# Mutating a minibinder against a YkgJ family protein

A proline at the start of a helix is the landmark of this site on the target, a YkgJ family cysteine cluster protein from Desulfovibrionaceae. Beyond it lies a largely helical surface that mixes hydrophobic and charged side chains.

Target sequence: MKSSSPPPTCRRCGLCCRKGGPALHLEDLPLAVSGVVPHSALVTLRQGETVRDNVTGRLVTLHREMVRIRAFGASPVCPFFREPGDCLIHDHSPAECRALYCAAPQALMEMYQKDRATRRDLIPLASPQWELVQIHEERCPAGEAIRLCLAARNDPAAAADLAEMVRFDAAFRELCVEKAALTPDELELYFGRPLAEVIMPFERKRAMTNAMSD

Starting binder, 71 residues: MREERRERIARRFRALLRGEPPSEREILILAVALAFLIDEGIMTEEDREAFFERWRRRGFGEEFLEPIRRL

Structure prediction before any mutation:
């Protein structure tokens, strides 16, 4: 791919970096392969999750999974950002960062939903790691967790199934670190966000039940 | 859920064992995966024994294999 691309438009102001890292696109795969963006810096947002669209600011339900450069802890700040406006990977910027032009964001708007990378693009299908991903998806599908959470208000069996799935998710992640030599920071690429986090927006009915809202 | 899907999973896992010789880290990952597949009823204790015998034949010692045998 030798097409001319526009010059980088980043003004190093840090505004977007402080709001979170970009989604990866297929053209960004060499950054992951080279280790410029290690697996530990990535998170998978799975099909069915409700997430905030970084461009529009609106909550959306994902119909396809995507991979983003993650945040650490409570801070939304991109892990490659350094105050007041430096980026540790600037010379190897992801496509969304290169398309960003604060005065005229049309290039980003036109590309950001196209050709997003998924776990299949980053984790070889014939790898042992992909086997763990498949086992986790079988037992811990994000969309099913949300469905169970919504059903649990009126269905004790759904509540029990959800509790077991959340328990399994936590135990599975713990075992993978303890016995399969995964680092804690890799878990979010492989298995997405912990189910407890995925369902948190939907849990207000459990809090009402505990307060005897019946 | 379907028997056909369960058979496909087992075939794929067994095919992983025939590929390039795995690293110690990869053997640990496969051992954990196998333990879950056995717990699901998708693979068997016979598969576990074949798994460890394969690595024993490749020269991995009991110091490495014993801790993961009981997952």
């Amino acid at each position: 791919m030798k097409s001319s691309s526009p010059p980088p438009t980043c003004r190093r102001c840090g505004l977007c970096c402080r709001k979170g890292g970009p989604a990866l696109h297929l053209e960004d795969l060499p950054l992951a392969v080279s280790g410029v963006v290690p697996h530990s810096a990535l998170v998978t947002l799975r099909q069915g999750e409700t997430v905030r669209d970084n461009v529009t600011g609106r909550l959306v339900t994902l119909h396809r999974e995507m991979v983003r450069i993650r945040a650490f802890g409570a801070s939304p700040v991109c892990p490659f950002f350094r105050e007041p406006g430096d980026c540790l990977i600037h010379d190897h910027s992801p496509a969304e960062c290169r398309a960003l032009y604060c005065a005229a964001p049309q290039a980003l708007m036109e590309m950001y939903q196209k050709d997003r990378a998924t776990r299949r693009d980053l984790i070889p299908l014939a790898s042992p790691q992909w086997e763990l991903v498949q086992i986790h998806e079988e037992r811990c599908p994000a969309g099913e967790a949300i469905r169970l959470c919504l059903a649990a208000r009126n269905d004790p069996a759904a509540a029990a199934d959800l509790a077991e799935m959340v328990r399994f998710d936590a135990a599975f992640r713990e075992l993978c670190v303890e016995k399969a030599a995964l680092t804690p920071d890799e878990l979010e690429l492989y298995f997405g966000r912990p189910l407890a986090e995925v369902i948190m927006p939907f849990e207000r009915k459990r809090a009402m039940t505990n307060a005897m809202s019946d | 859920m379907r028997e056909e899907r369960r058979e496909r999973i087992a075939r794929r896992f067994r095919a992983l064992l025939r590929g390039e010789p795995p690293s110690e880290r990869e053997i640990l990952i496969l051992a954990v995966a196998l333990a879950f597949l056995i717990d699901e009823g998708i693979m068997t204790e016979e598969d576990r024994e074949a798994f460890f015998e394969r690595w024993r034949r490749r020269g991995f010692g009991e110091e490495f294999l014993e801790p993961i045998r009981r997952l």

Every structure and outcome here was computed, and none was measured.

In the starting model, the binder's second helix made most of the interface. Its Ile29 lay against that proline, Pro128, and its Phe36 met a hydrophobic patch, while its Arg25 and Glu40 formed salt bridges with target Glu186 and Arg139. The binder's first helix reached target Glu131 and Glu138. Each mutant was made from, and compared with, the best design so far.

## F13L, L16I, L28I and F36Y

Combining F13L, L16I, L28I and F36Y gave a large predicted loss. Binder Phe13 and Leu16 had rested against target Glu131, Leu28 had only grazed the site, and Phe36 had nestled among target Ile135, Phe168, Phe172 and Leu175. A tyrosine hydroxyl may be costly in such greasy surroundings, but the mutant could not be placed reliably, and no single mutation can be blamed.

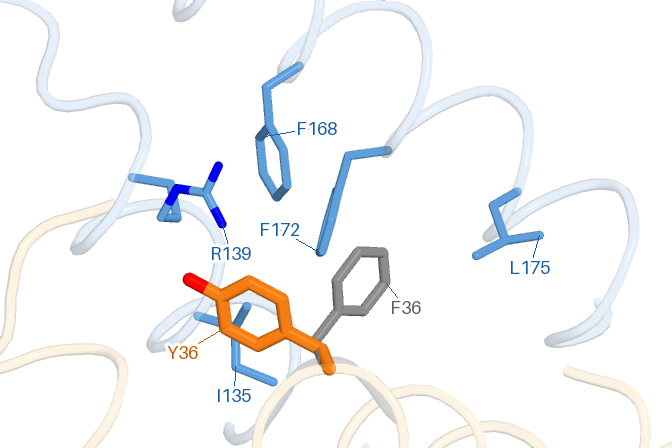
F36Y overlaid on the earlier pose, with the old side chain gray, the new one orange, and target Ile135, Arg139, Phe168, Phe172 and Leu175 blue. Dashes in these pictures mark polar contacts in a single prediction; the text goes by what most predictions agree on, which may be fewer bonds.

## E40P

E40P came out far behind in the prediction. Glu40, late in the binder's second helix, had paired with target Arg139, and the mutant had no dependable binding mode. Proline removes both the charge and the backbone amide hydrogen that a helix uses, so either could have mattered.

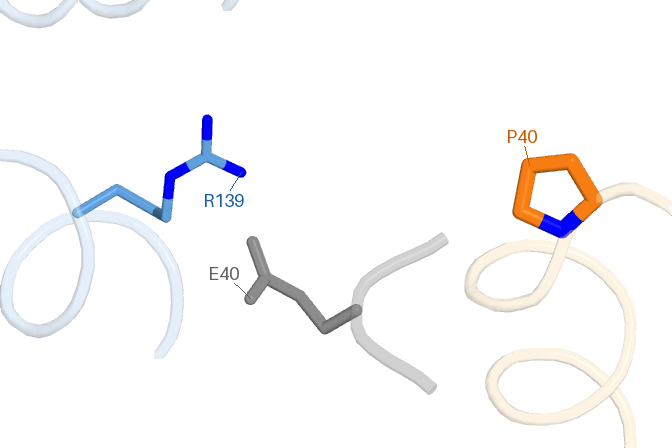
E40P superimposed on the earlier pose beside target Arg139.

## L16R, L28F, I29F and F36H

With L16R, L28F, I29F and F36H, predicted binding was reduced. Binder Ile29 had fitted among target Pro128, Gln129, Leu132 and Ala180, where a rigid ring might be awkward. Meanwhile, binder Leu16 and Phe36 gave way to more polar side chains. The modelled complex was too uncertain to separate these effects from that of L28F.

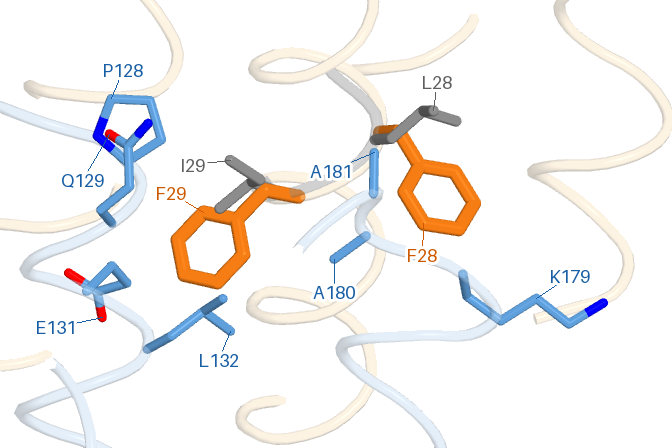
I29F and L28F laid onto the earlier pose, near target Pro128, Gln129, Leu132 and Ala180.

## R25L

R25L was predicted to impair binding severely. From early in the second helix, binder Arg25 had formed a salt bridge with target Glu186 and a hydrogen bond to the backbone of Ala181. Leucine's side chain can do neither, which probably explains why no convincing complex emerged.

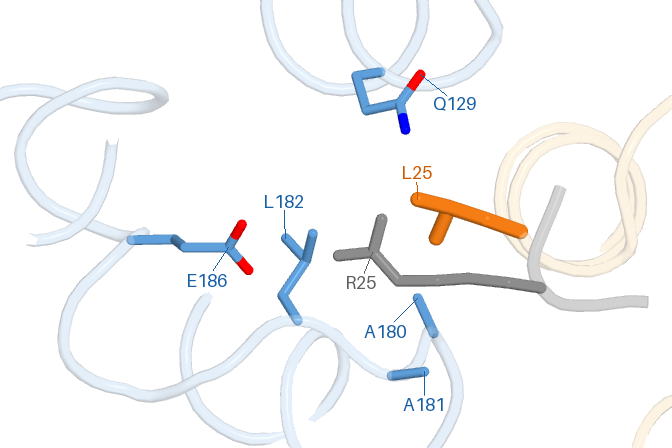
R25L overlaid on the earlier pose, with target Ala181, Leu182 and Glu186.

## I27Q, V32I, F60L and L65F

The mutant carrying I27Q, V32I, F60L and L65F was expected to reduce affinity greatly. Of these binder residues, only Val32 had consistently touched the target, at Lys179 and Ala180. Extra bulk there, or disturbed packing within the binder, could be responsible, but the mutant's placement was unreliable and the cause remained open.

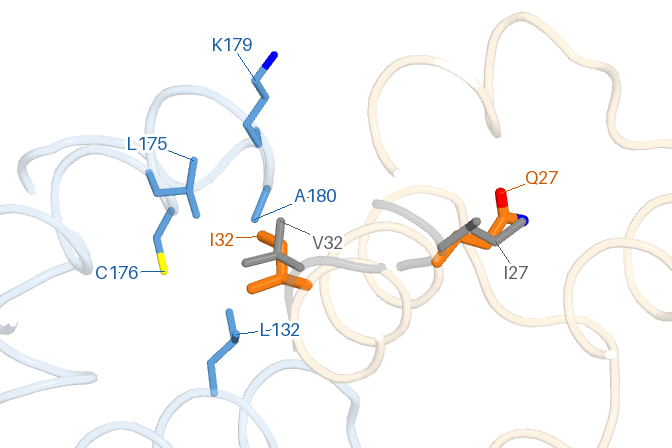
V32I and I27Q superimposed on the earlier pose, with target Leu132, Leu175, Lys179 and Ala180.

## R5N

R5N produced a large predicted gain. In the binder's first helix, Arg5 had made a salt bridge with target Glu138. Asn5 instead hydrogen-bonded to that glutamate and lay against it, and binder Met1 joined the contact. A short amide may have allowed a closer fit than a long, flexible arginine. This mutant became the best design so far.

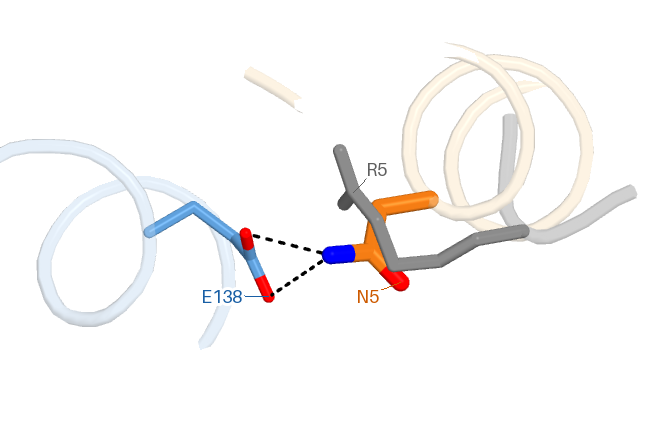
R5N beside target Glu138.

## L28N

After L28N, predicted binding was sharply reduced. Leu28, in the binder's second helix, had by now settled against target Ala180, whereas the mutant found no clear position. Asparagine is polar and a poor helix former, so it may have offered little to alanine's methyl group while also unsettling the helix.

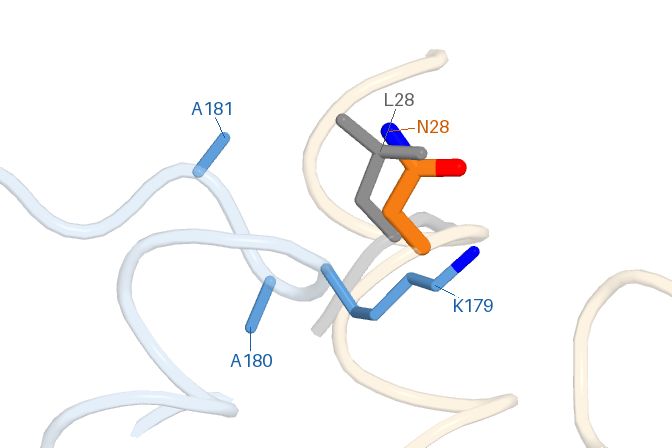
L28N near target Lys179, Ala180 and Ala181.

## I9F

I9F was predicted to improve binding. Ile9, in the binder's first helix, had touched only target Glu138, while Phe9 also covered Gln134 and Ile135. The broader ring apparently made better use of this helical face, even though binder Phe13 lost contact with target Glu131. I9F was carried forward with R5N.

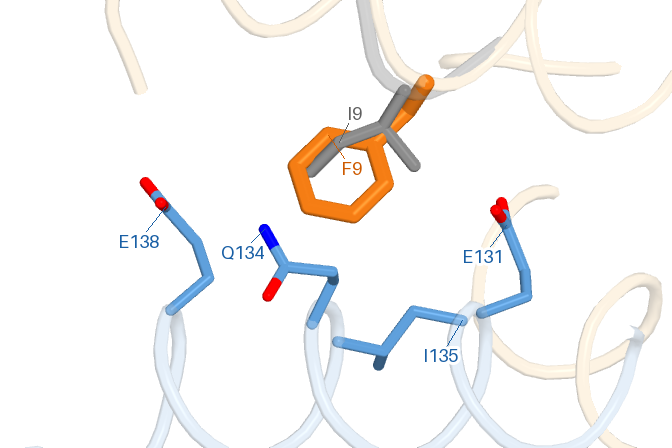
I9F with target Glu131, Gln134, Ile135 and Glu138.

## R25N, L28A, E40P and L71R

Together, R25N, L28A, E40P and L71R came out far behind in the prediction. They removed the binder's partners for target Glu186 and Arg139, trimmed the side chain facing Ala180, and put a positive charge where the terminal leucine had met target Lys179. No trustworthy arrangement resulted, and any of these changes could have contributed.

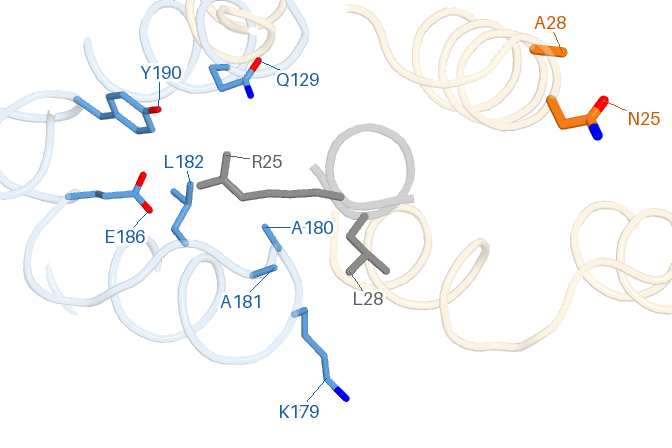
R25N and L28A laid onto the earlier pose, near target Lys179, Ala180, Ala181 and Glu186.

## E26F

E26F led to a large predicted loss. Glu26, in the binder's second helix, had leaned on target Pro128. Aromatic rings often stack well on proline, yet this mutant could not be positioned with confidence. The old contact does not explain the result.

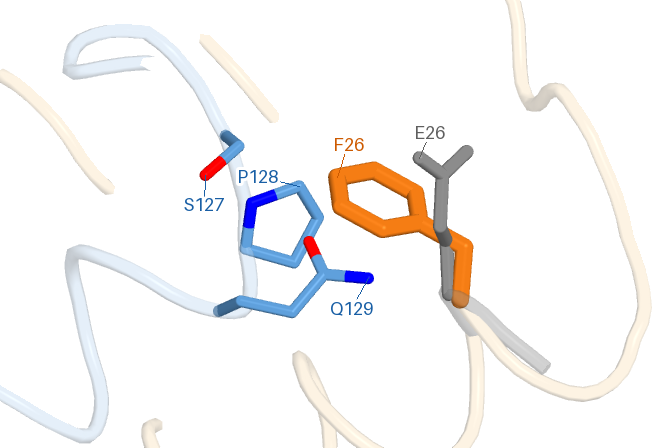
E26F overlaid on the earlier pose beside target Ser127, Pro128 and Gln129.

## E62D

E62D left predicted binding essentially unchanged. Neither glutamate nor aspartate at this position in the binder's fourth helix made lasting contact with the target, and the charge was preserved. The mutation was not kept.

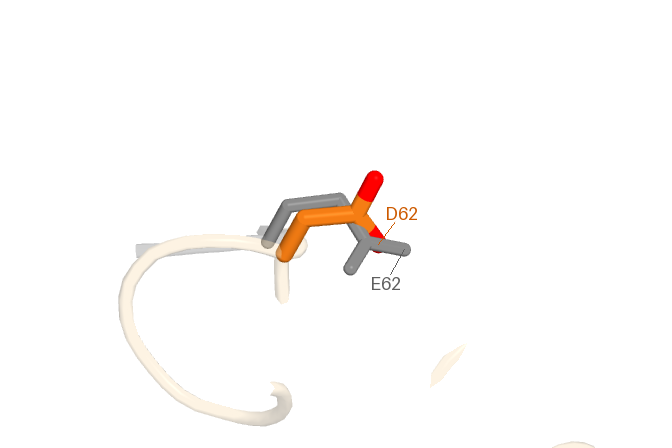
E62D, with no target residue near enough to be drawn.

## L28R, I29M, D39R and W55Q

The combination of L28R, I29M, D39R and W55Q was expected to enhance affinity. Binder Arg28 kept the contact with target Ala180 and extended it to Ala181, perhaps because its long aliphatic stem could pack where asparagine could not. Binder Met29 retained target Pro128, Gln129 and Leu132, exchanging Ala180 for Ala181. Binder positions 39 and 55 had no persistent target contact before or after.

The interface also shifted elsewhere. Binder Val32 gained target Leu132, and binder Ile68 reached target Lys179. Binder Phe36 traded target Phe172 and Leu175 for Arg139, while binder Leu37 left target Ile135. The credit cannot be divided among the mutations, and all four entered the best design so far.

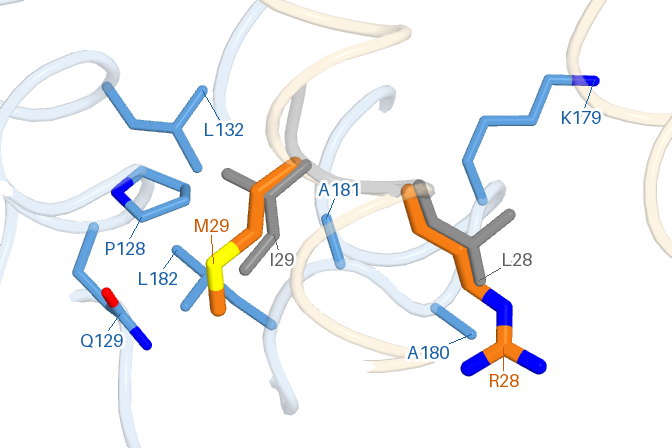
I29M and L28R with target Pro128, Gln129, Leu132, Ala180 and Ala181.

## L16K

L16K was predicted to impair binding substantially. Leu16, in the binder's first helix, had covered target Ala126, Ser127, Pro128 and Glu131. Lysine added a salt bridge to Glu131 and a hydrogen bond to the backbone of target Leu125, but lost Pro128, and binder Ile68 parted from target Lys179. The new polar bonds probably did not repay the lost packing and the cost of stripping water from a charge.

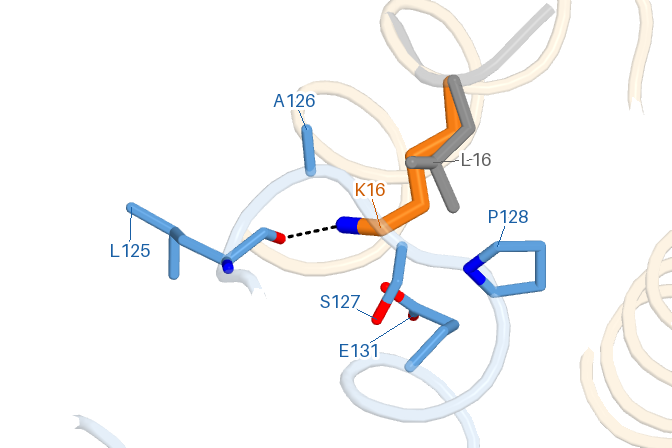
L16K among target Leu125, Ala126, Ser127, Pro128 and Glu131.

## R25H

For R25H, the outcome was a large predicted loss. Binder His25 still touched target Ala181, but the backbone hydrogen bond and the salt bridge with target Glu186 were gone, as was the contact between binder Ile68 and target Lys179. Taken with R25L, this suggested that the position depends on arginine's reach and charge.

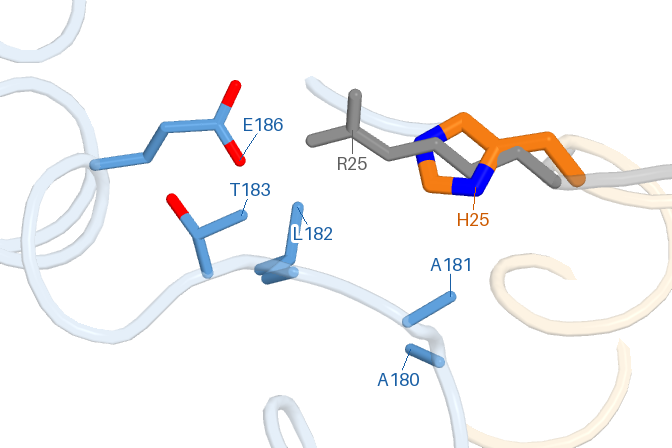
R25H beside target Ala181, Leu182 and Glu186.

## M29T

M29T was expected to reduce affinity markedly. Binder Met29 had spanned from target Pro128, Gln129 and Leu132 across to Ala181, and the mutant had no well-defined binding mode. Threonine is shorter and more polar than methionine or isoleucine, and probably could not fill that space.

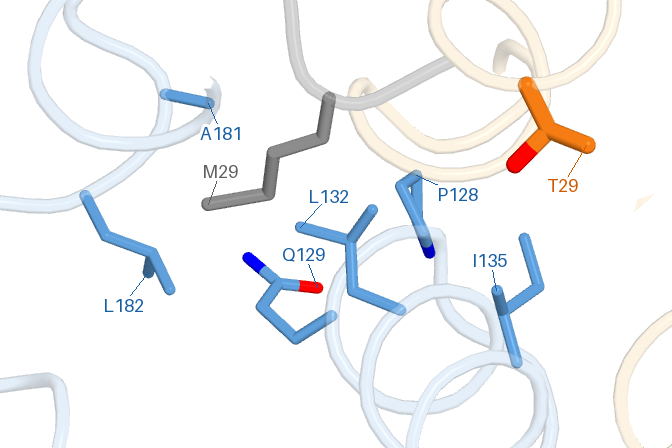
M29T superimposed on the earlier pose, with target Pro128, Gln129, Leu132 and Ala181.

## V32W

V32W came out far behind in the prediction. Val32, midway along the binder's second helix, had been tucked among target Leu132, Phe172, Leu175 and Lys179. Tryptophan was probably too large for that space, although the mutant's placement was too uncertain to establish a clash.

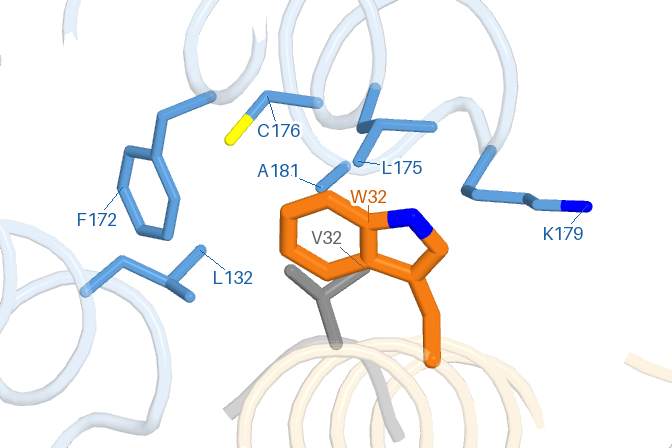
V32W among target Leu132, Phe172, Leu175 and Lys179.

## F9E, R28S, M29I and A50R

With F9E, R28S, M29I and A50R, predicted binding was greatly reduced. F9E replaced the ring beside target Glu138 with a like charge, and R28S shortened the side chain that had covered target Ala180 and Ala181. Isoleucine had served at binder position 29 earlier, and binder Ala50 had made no regular target contact. The first two mutations were thus the likelier culprits, but neither was isolated and no reliable complex was obtained.

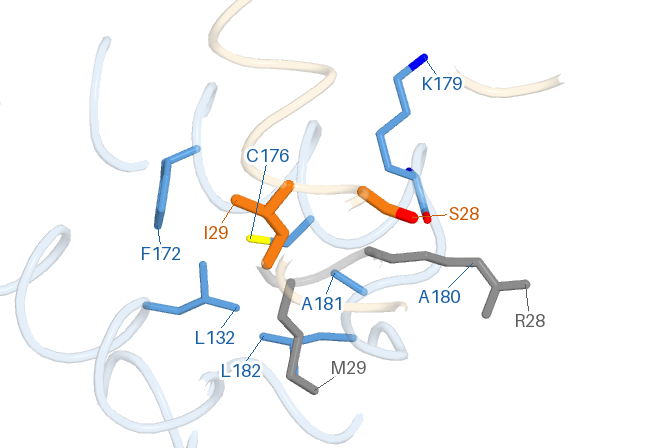
M29I and R28S laid onto the earlier pose, near target Leu132, Lys179, Ala180 and Ala181.

## The design with R5N, I9F, L28R, I29M, D39R and W55Q

The best design overall carried these six mutations. It came out far ahead of the starting binder in the prediction, with a confidently modelled interface.

Final sequence: MREENRERFARRFRALLRGEPPSEREIRMLAVALAFLIREGIMTEEDREAFFERQRRRGFGEEFLEPIRRL

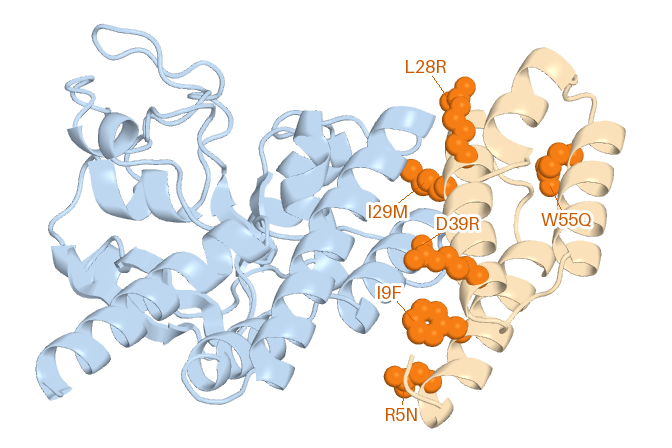
The whole final complex, with the target pale blue, the binder pale orange, and side chains that differ from the start as orange spheres.

## What this target wants from a binder

The predictions favored a helix with a hydrophobic middle and a salt bridge near each end. In the middle, that meant a sizeable nonpolar residue such as methionine at binder position 29, against target Pro128 and Leu132, and a compact valine at 32. Binder Phe36 covered target Ile135 and Phe168, though it was never mutated alone. At the ends, binder Arg25 engaged target Glu186 and the Ala181 backbone, and binder Glu40, tested only against proline, paired with target Arg139. Leucine or arginine at binder position 28 supplied aliphatic surface for target Ala180.

On the binder's first helix, the predictions preferred a short hydrogen-bonding asparagine at 5 for target Glu138, an aromatic ring at 9 across target Gln134 and Ile135, and leucine at 16 beside target Pro128. They disfavored small polar residues at binder positions 28 and 29, bulky rings at 26 and 32, proline at 40, and every tested replacement of Arg25. They also disfavored lysine at 16, where a new salt bridge came at the expense of hydrophobic packing.